Scientist: The target is the transcription antitermination protein NusB from Planctomycetota: MKIDRAARRCALQAMYQFDADEAADHEVVEETLEGSGAERSAQSTGFSLATKAWDAHERNDLEINQVSSEWPIRRQPMVDRNVIRLALYEIKEGVTPMKVAINEAVELAREFGGEKSPGFVNAVLDELAKLGGEDAAIPSESDS

The starting nanobody, numbered sequentially, is: EVQLVESGGGLVQAGGSLRLSCVASGIISGLNTMAWYRQPPGNERDWVATISRRSTKYADSVKGRFTVSRDNAKNTLYLQMNSLEPEDTATYYCWDPLHLIWGQGTLVTVSS

Modelled complex:
Amino acid sequence: MKIDRAARRCALQAMYQFDADEAADHEVVEETLEGSGAERSAQSTGFSLATKAWDAHERNDLEINQVSSEWPIRRQPMVDRNVIRLALYEIKEGVTPMKVAINEAVELAREFGGEKSPGFVNAVLDELAKLGGEDAAIPSESDS
Amino acid sequence: EVQLVESGGGLVQAGGSLRLSCVASGIISGLNTMAWYRQPPGNERDWVATISRRSTKYADSVKGRFTVSRDNAKNTLYLQMNSLEPEDTATYYCWDPLHLIWGQGTLVTVSS
Repeated sequence: MKIDRAARRCALQAMYQFDADEAADHEVVEETLEGSGAERSAQSTGFSLATKAWDAHERNDLEINQVSSEWPIRRQPMVDRNVIRLALYEIKEGVTPMKVAINEAVELAREFGGEKSPGFVNAVLDELAKLGGEDAAIPSESDS
Repeated sequence: EVQLVESGGGLVQAGGSLRLSCVASGIISGLNTMAWYRQPPGNERDWVATISRRSTKYADSVKGRFTVSRDNAKNTLYLQMNSLEPEDTATYYCWDPLHLIWGQGTLVTVSS
């Protein structure tokens, strides 16, 4: 399935709302996307993507904090961290080629973020790609 | 380019009413989907209300007491707050979920 830029824009808009209010009513969030001007299919795809990326964010935040130890998730601007969360989800699920996911994340950061956001997002995602969402095997057992 | 400026906050007695305004400037893309949030002192922001093209939705805690409305000719979002209670004391923010922009907030203090 191809995820277009309009769907990613909708996904970021939804994820930001989830991040701003963890008790947010998902039907209300989905309704806000009707104002975006995107086609209904892009709204639906974007909302689904956002929901899935948000469901994974606690696990994925651990990886983001590992490569961004000086600027952990809590200290990142909300646009930047949610752009990174979205792209990392796409990469780990294999639904988007890595270079495409990073490029689209940089474009979202350019559109919605601050002056330094595109560079920051790019640097963090480059480091996450090196840690190998696709290449690294993490031991599944531990004696805790 | 897009900016949101809230006004209308102040001190009011319990049971009273206030109307908040949020003026949007700059280019607002797409349809006018807007929301109100509030942040009580020392707490996180809570959703209050959303107005979209299709509907208006409210948090349970304000339903029946608060009304959100919009004047598109003036690019202004309103929050009419009636039957105010001390627990409504907060900084109120308007929120544009499509441009990902918050206003600077307006303080409402409800005294008992």

Colleague: All structures and outcomes here are computed predictions, not measurements.

Scientist: What does L98G do? In CDR3, the binder's Leu98 rests against target Gln13, Gly35 and Ser36, and its backbone hydrogen-bonds to Gln13.

Colleague: This candidate ranks far lower, so the starting design remains the template, our best so far. No reliable pose emerges. Glycine probably removes useful packing and loosens the loop.

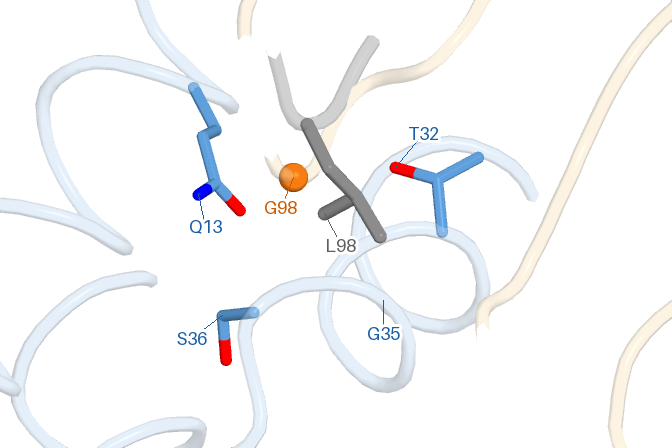
L98G, with the old side chain gray, the new residue orange, and target Gln13, Thr32, Gly35 and Ser36 blue. Here and below, any dashes link polar atoms that lie close in one sampled model; the text counts only contacts that most of the models share.

Scientist: And T50N+S52Y in CDR2? Thr50 contacts target Val28, while Ser52 grazes target Glu31.

Colleague: It is a much poorer predicted binder, without a dependable pose. Tyrosine may crowd the interface, or asparagine may suit the nonpolar valine badly.

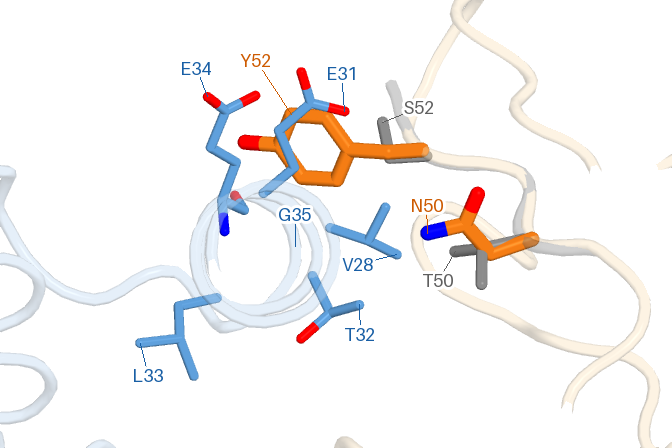
T50N+S52Y laid onto the earlier pose, near target Val28, Glu31 and Thr32.

Scientist: What about R53H? Arg53 hydrogen-bonds to the backbone of target Glu34.

Colleague: The ranking hardly moves, and the template stays. Histidine lies against Glu34 without that bond, suggesting the bond is dispensable.

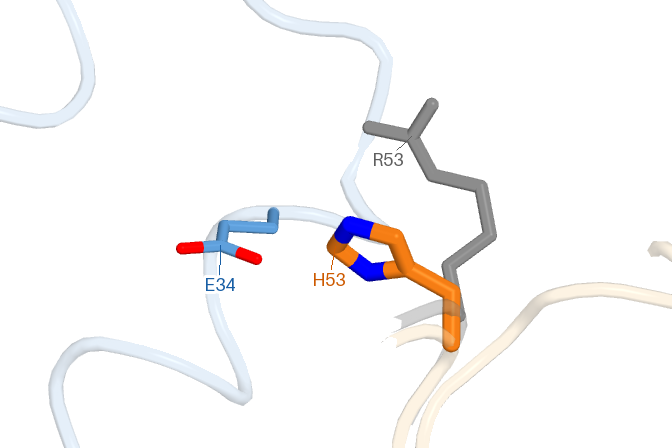
R53H beside target Glu34.

Scientist: How does H99W fare? His99, in CDR3, only brushes target Phe112.

Colleague: It ranks lower. Tryptophan makes the same marginal contact, so the contacts don't explain the drop.

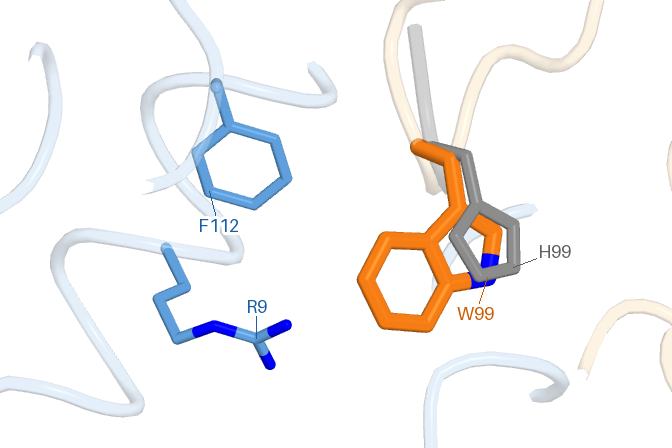
H99W with target Arg9 and Phe112.

Scientist: And S29A+S55E+L100E? Ser29 has no stable contact, Ser55 hydrogen-bonds to target Glu31, and Leu100 nestles among target Leu12, Gln13, Tyr16, Val79 and Phe112.

Colleague: By the model, it is far less likely to bind, and its placement is uncertain. One new glutamate would face an acid and the other a largely hydrophobic patch. Either could be costly, but no mutation is isolated.

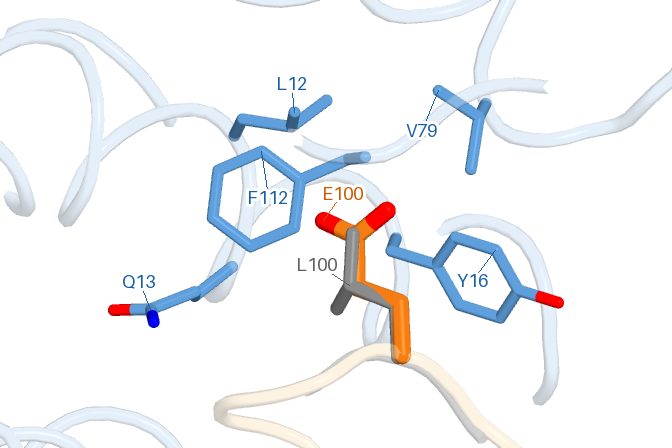
L100E laid onto the earlier pose, among target Leu12, Gln13, Tyr16, Val79 and Phe112.

Scientist: What does L31F do? Leu31, in CDR1, has no lasting target contact.

Colleague: The candidate ranks lower. Phenylalanine finds no partner either, while binder Tyr37 loses target Asp21 and binder Pro97 loses target Thr32. The larger ring may disturb neighboring residues.

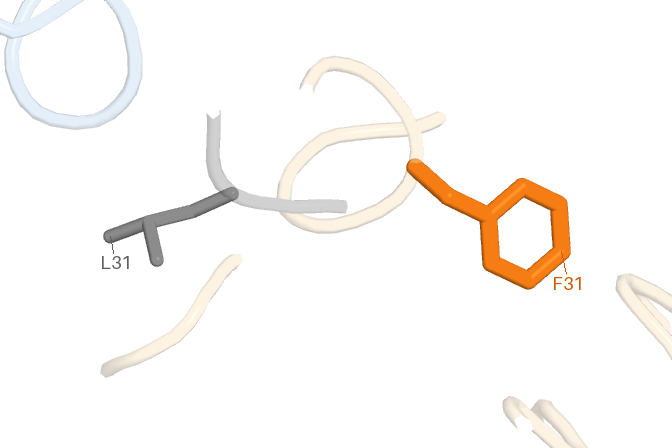
L31F, with the old binder laid onto the new pose and no target residue close enough to draw.

Scientist: What about L98N, replacing the leucine against target Gln13, Gly35 and Ser36?

Colleague: That is a better predicted binder and becomes the template. Asparagine keeps the backbone bond to Gln13 and the contacts with Gly35 and Ser36, adding hydrogen bonds to Gln13 and the target's Thr32 backbone. Its amide apparently satisfies polar groups that leucine, of similar size, cannot.

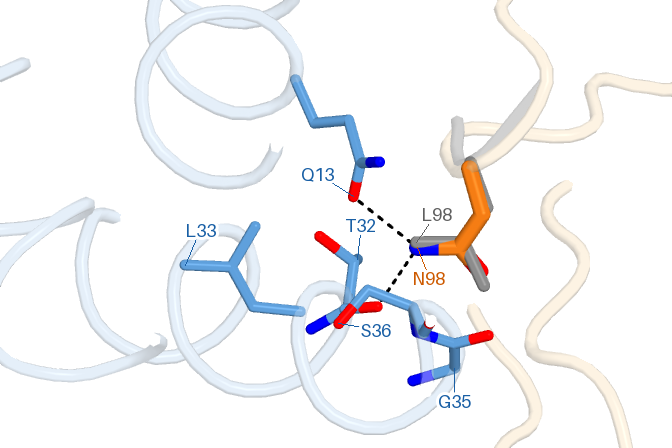
L98N among target Gln13, Thr32, Gly35 and Ser36.

Scientist: And N98Y, where Asn98 bonds to target Gln13 and Thr32?

Colleague: It ranks far below the template, with no trustworthy pose. The ring is probably too large for this spot.

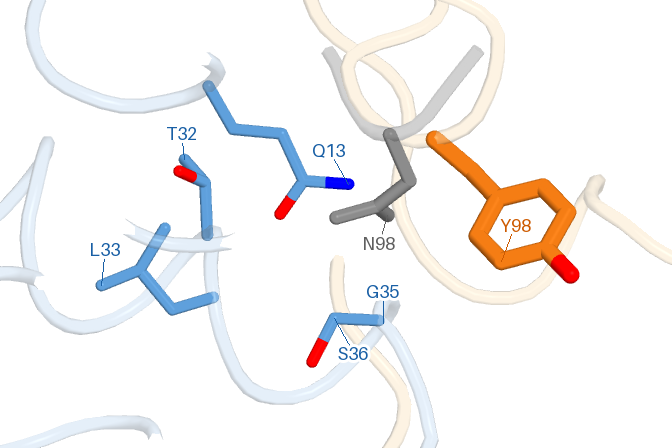
N98Y near target Gln13, Thr32, Gly35 and Ser36.

Scientist: How about H99R, at the histidine skimming target Phe112?

Colleague: This ranks higher and is carried forward. Arginine also just skims Phe112, so the contacts leave the gain unexplained.

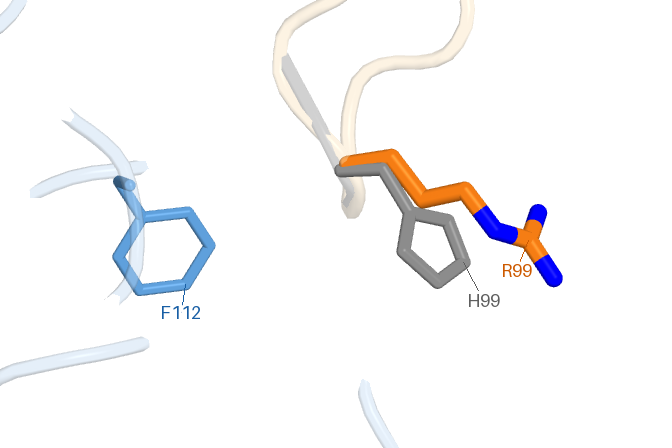
H99R beside target Phe112.

Scientist: What does P97H do? Pro97, in CDR3, leans on target Thr32.

Colleague: The model makes it less likely to bind. Histidine meets target Tyr16 and Gln17, and the pose shifts. Contacts form with target Glu22, Thr32 and Gly35, but binder Trp47 and Thr50 leave target Val28, and binder Lys57 loses its salt bridge to target Glu31. Accommodating the ring seems to pull CDR2 out of place.

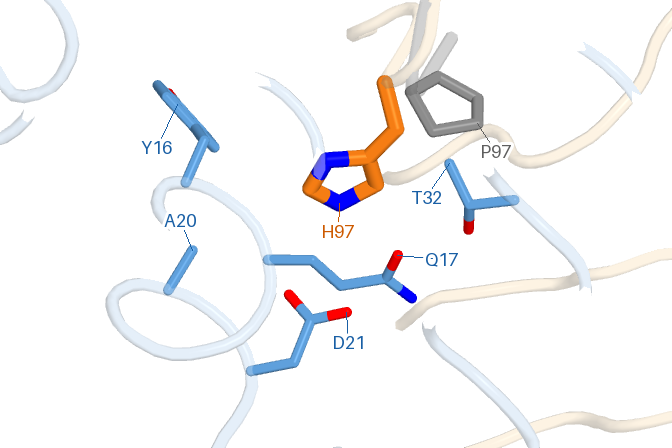
P97H with target Tyr16, Gln17 and Thr32.

Scientist: And N98D, changing the amide that bonds to target Gln13 and Thr32?

Colleague: It is a far poorer predicted binder, which the model cannot place reliably. Aspartate has nearly the same shape, but its charged side chain cannot donate a hydrogen bond. That suggests a neutral donor suits this site.

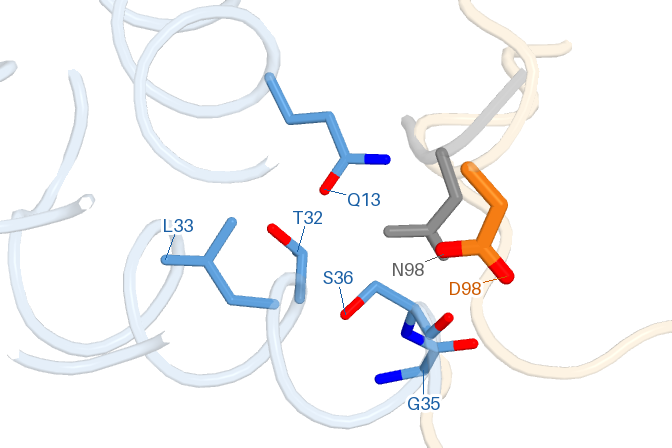
N98D among target Gln13, Thr32, Gly35 and Ser36.

Scientist: What about T33S+R53P? In this template, Thr33 of CDR1 sits against target Thr32, and Arg53 just reaches target Glu34.

Colleague: The pair ranks higher and becomes the template. Ser33 keeps the contact and hydrogen-bonds to Thr32's backbone, as threonine does in the starting design. Pro53 fits against target Glu34 and Gly35, and binder Asn32 also meets Gly35. A closer fit may explain it, though neither mutation can be credited alone.

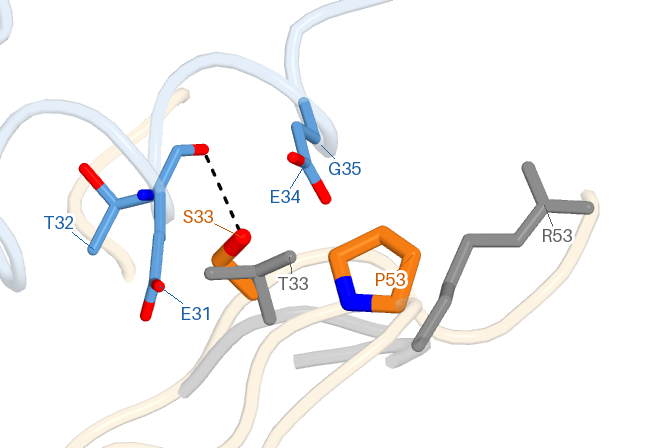
T33S+R53P beside target Glu31, Thr32, Glu34 and Gly35.

Scientist: And R54N+P97S+R99W? Arg54 forms a salt bridge with target Glu34 but lies near target Arg40, a like charge. Pro97 contacts target Thr32, and Arg99 grazes target Phe112.

Colleague: It ranks about level, so the template stands. Asn54 only brushes Glu34, as Trp99 does Phe112. Ser97's backbone bonds to target Gln13, while Asn98 loses its own backbone bond there and bonds to target Gly35. Binder Asn32 and Ser52 lose contacts. Gains and losses may cancel.

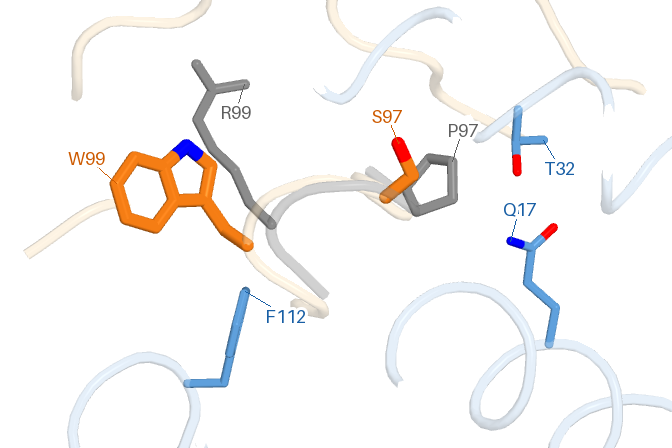
P97S+R99W with target Gln17, Thr32 and Phe112.

Scientist: How does S29Y+P53R+N98L fare? Ser29 has no steady partner, Pro53 rests on target Glu34 and Gly35, and Asn98 bonds to target Gln13 and Thr32.

Colleague: This one ranks lower. Tyr29 stays unengaged, Arg53 makes only glancing contact, and Leu98 lacks the amide's hydrogen bonds. Those losses probably outweigh binder Arg54 gaining a salt bridge to target Glu31 and moving clear of target Arg40.

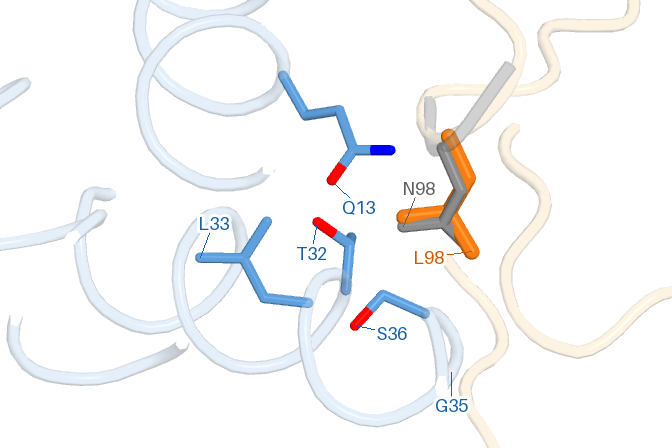
N98L near target Gln13, Thr32, Gly35 and Ser36.

Scientist: What about S52T+P97V+L100I? Ser52 touches target Glu31, Pro97 touches target Thr32, and Leu100 lies among target Leu12, Gln13, Tyr16 and Phe112.

Colleague: By the model, it is more likely to bind, and it becomes the template. Thr52 hydrogen-bonds to Glu31 and reaches Thr32, Val97 adds target Gln17, and Ile100 keeps leucine's partners. Binder Tyr37 gains a hydrogen bond to target Asp21 and binder Arg54 a salt bridge to Glu31, though binder Asn32 leaves target Gly35. Together, these modest shape changes seem to refine the fit.

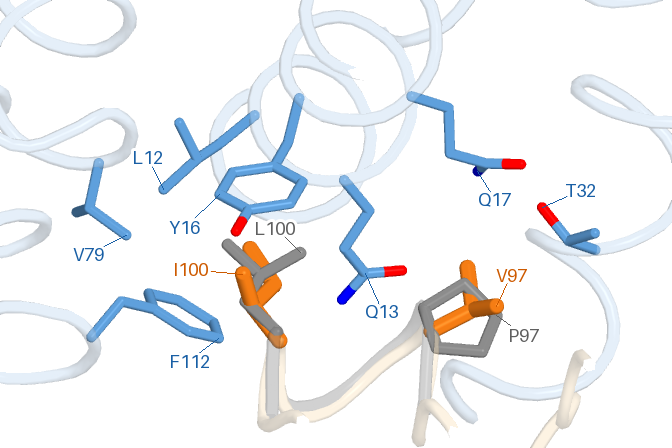
P97V+L100I among target Leu12, Gln13, Tyr16, Gln17, Thr32 and Phe112.

Scientist: And S33I+N98S? Both old residues hydrogen-bond to the target's Thr32 backbone, and Asn98 also bonds to target Gln13.

Colleague: It ranks far lower and is set aside. The pose shifts, Ile33 meets target Gln17, and Ser98 keeps only its backbone bond to Gln13. Binder Tyr37 and Thr52 lose their hydrogen bonds. Isoleucine may be too bulky, serine too short, or both.

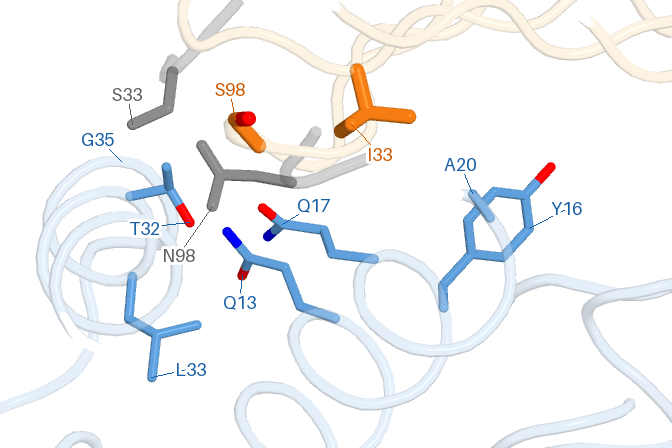
S33I+N98S with target Gln13, Gln17, Thr32 and Gly35.

Scientist: Which design is best overall?

Colleague: The one carrying T33S+S52T+R53P+P97V+L98N+H99R+L100I, which ranks far above the start and has a confidently predicted interface: EVQLVESGGGLVQAGGSLRLSCVASGIISGLNSMAWYRQPPGNERDWVATITPRSTKYADSVKGRFTVSRDNAKNTLYLQMNSLEPEDTATYYCWDVNRIIWGQGTLVTVSS

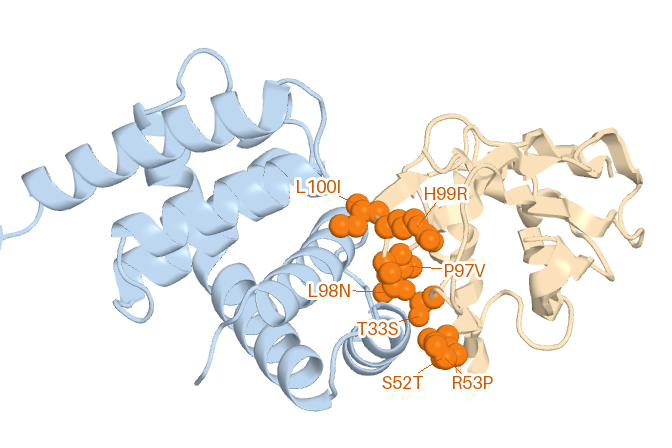
The final complex, with the target pale blue, the binder pale orange and the mutated side chains as orange spheres.

Scientist: What does this target want from a binder?

Colleague: The predictions favor asparagine at binder position 98, bridging target Gln13 and the Thr32 backbone. Around it, they favor leucine or isoleucine at 100 for the target's Leu12, Tyr16 and Phe112 patch, and compact valine or proline at 97. Binder Trp95 and Trp102 cover target Tyr16, and binder Tyr37 bonds to target Asp21, though these three are never varied. Arginine is favored at 99 for unclear reasons.

The target's acidic Glu31 and Glu34 are met by hydroxyls and positive charges from binder Thr52, Arg54, Ser55 and Lys57. Nearby, binder Thr50 covers target Val28, and the predictions favor a small hydroxyl at 33 together with proline at 53.

They disfavor glycine, tyrosine or aspartate at 98, histidine at 97, phenylalanine at 31 and, as a lone mutation, tryptophan at 99. Acids at 55 and 100 and bulky residues at 33 and 52 also look worth avoiding, although that evidence comes only from combined mutations.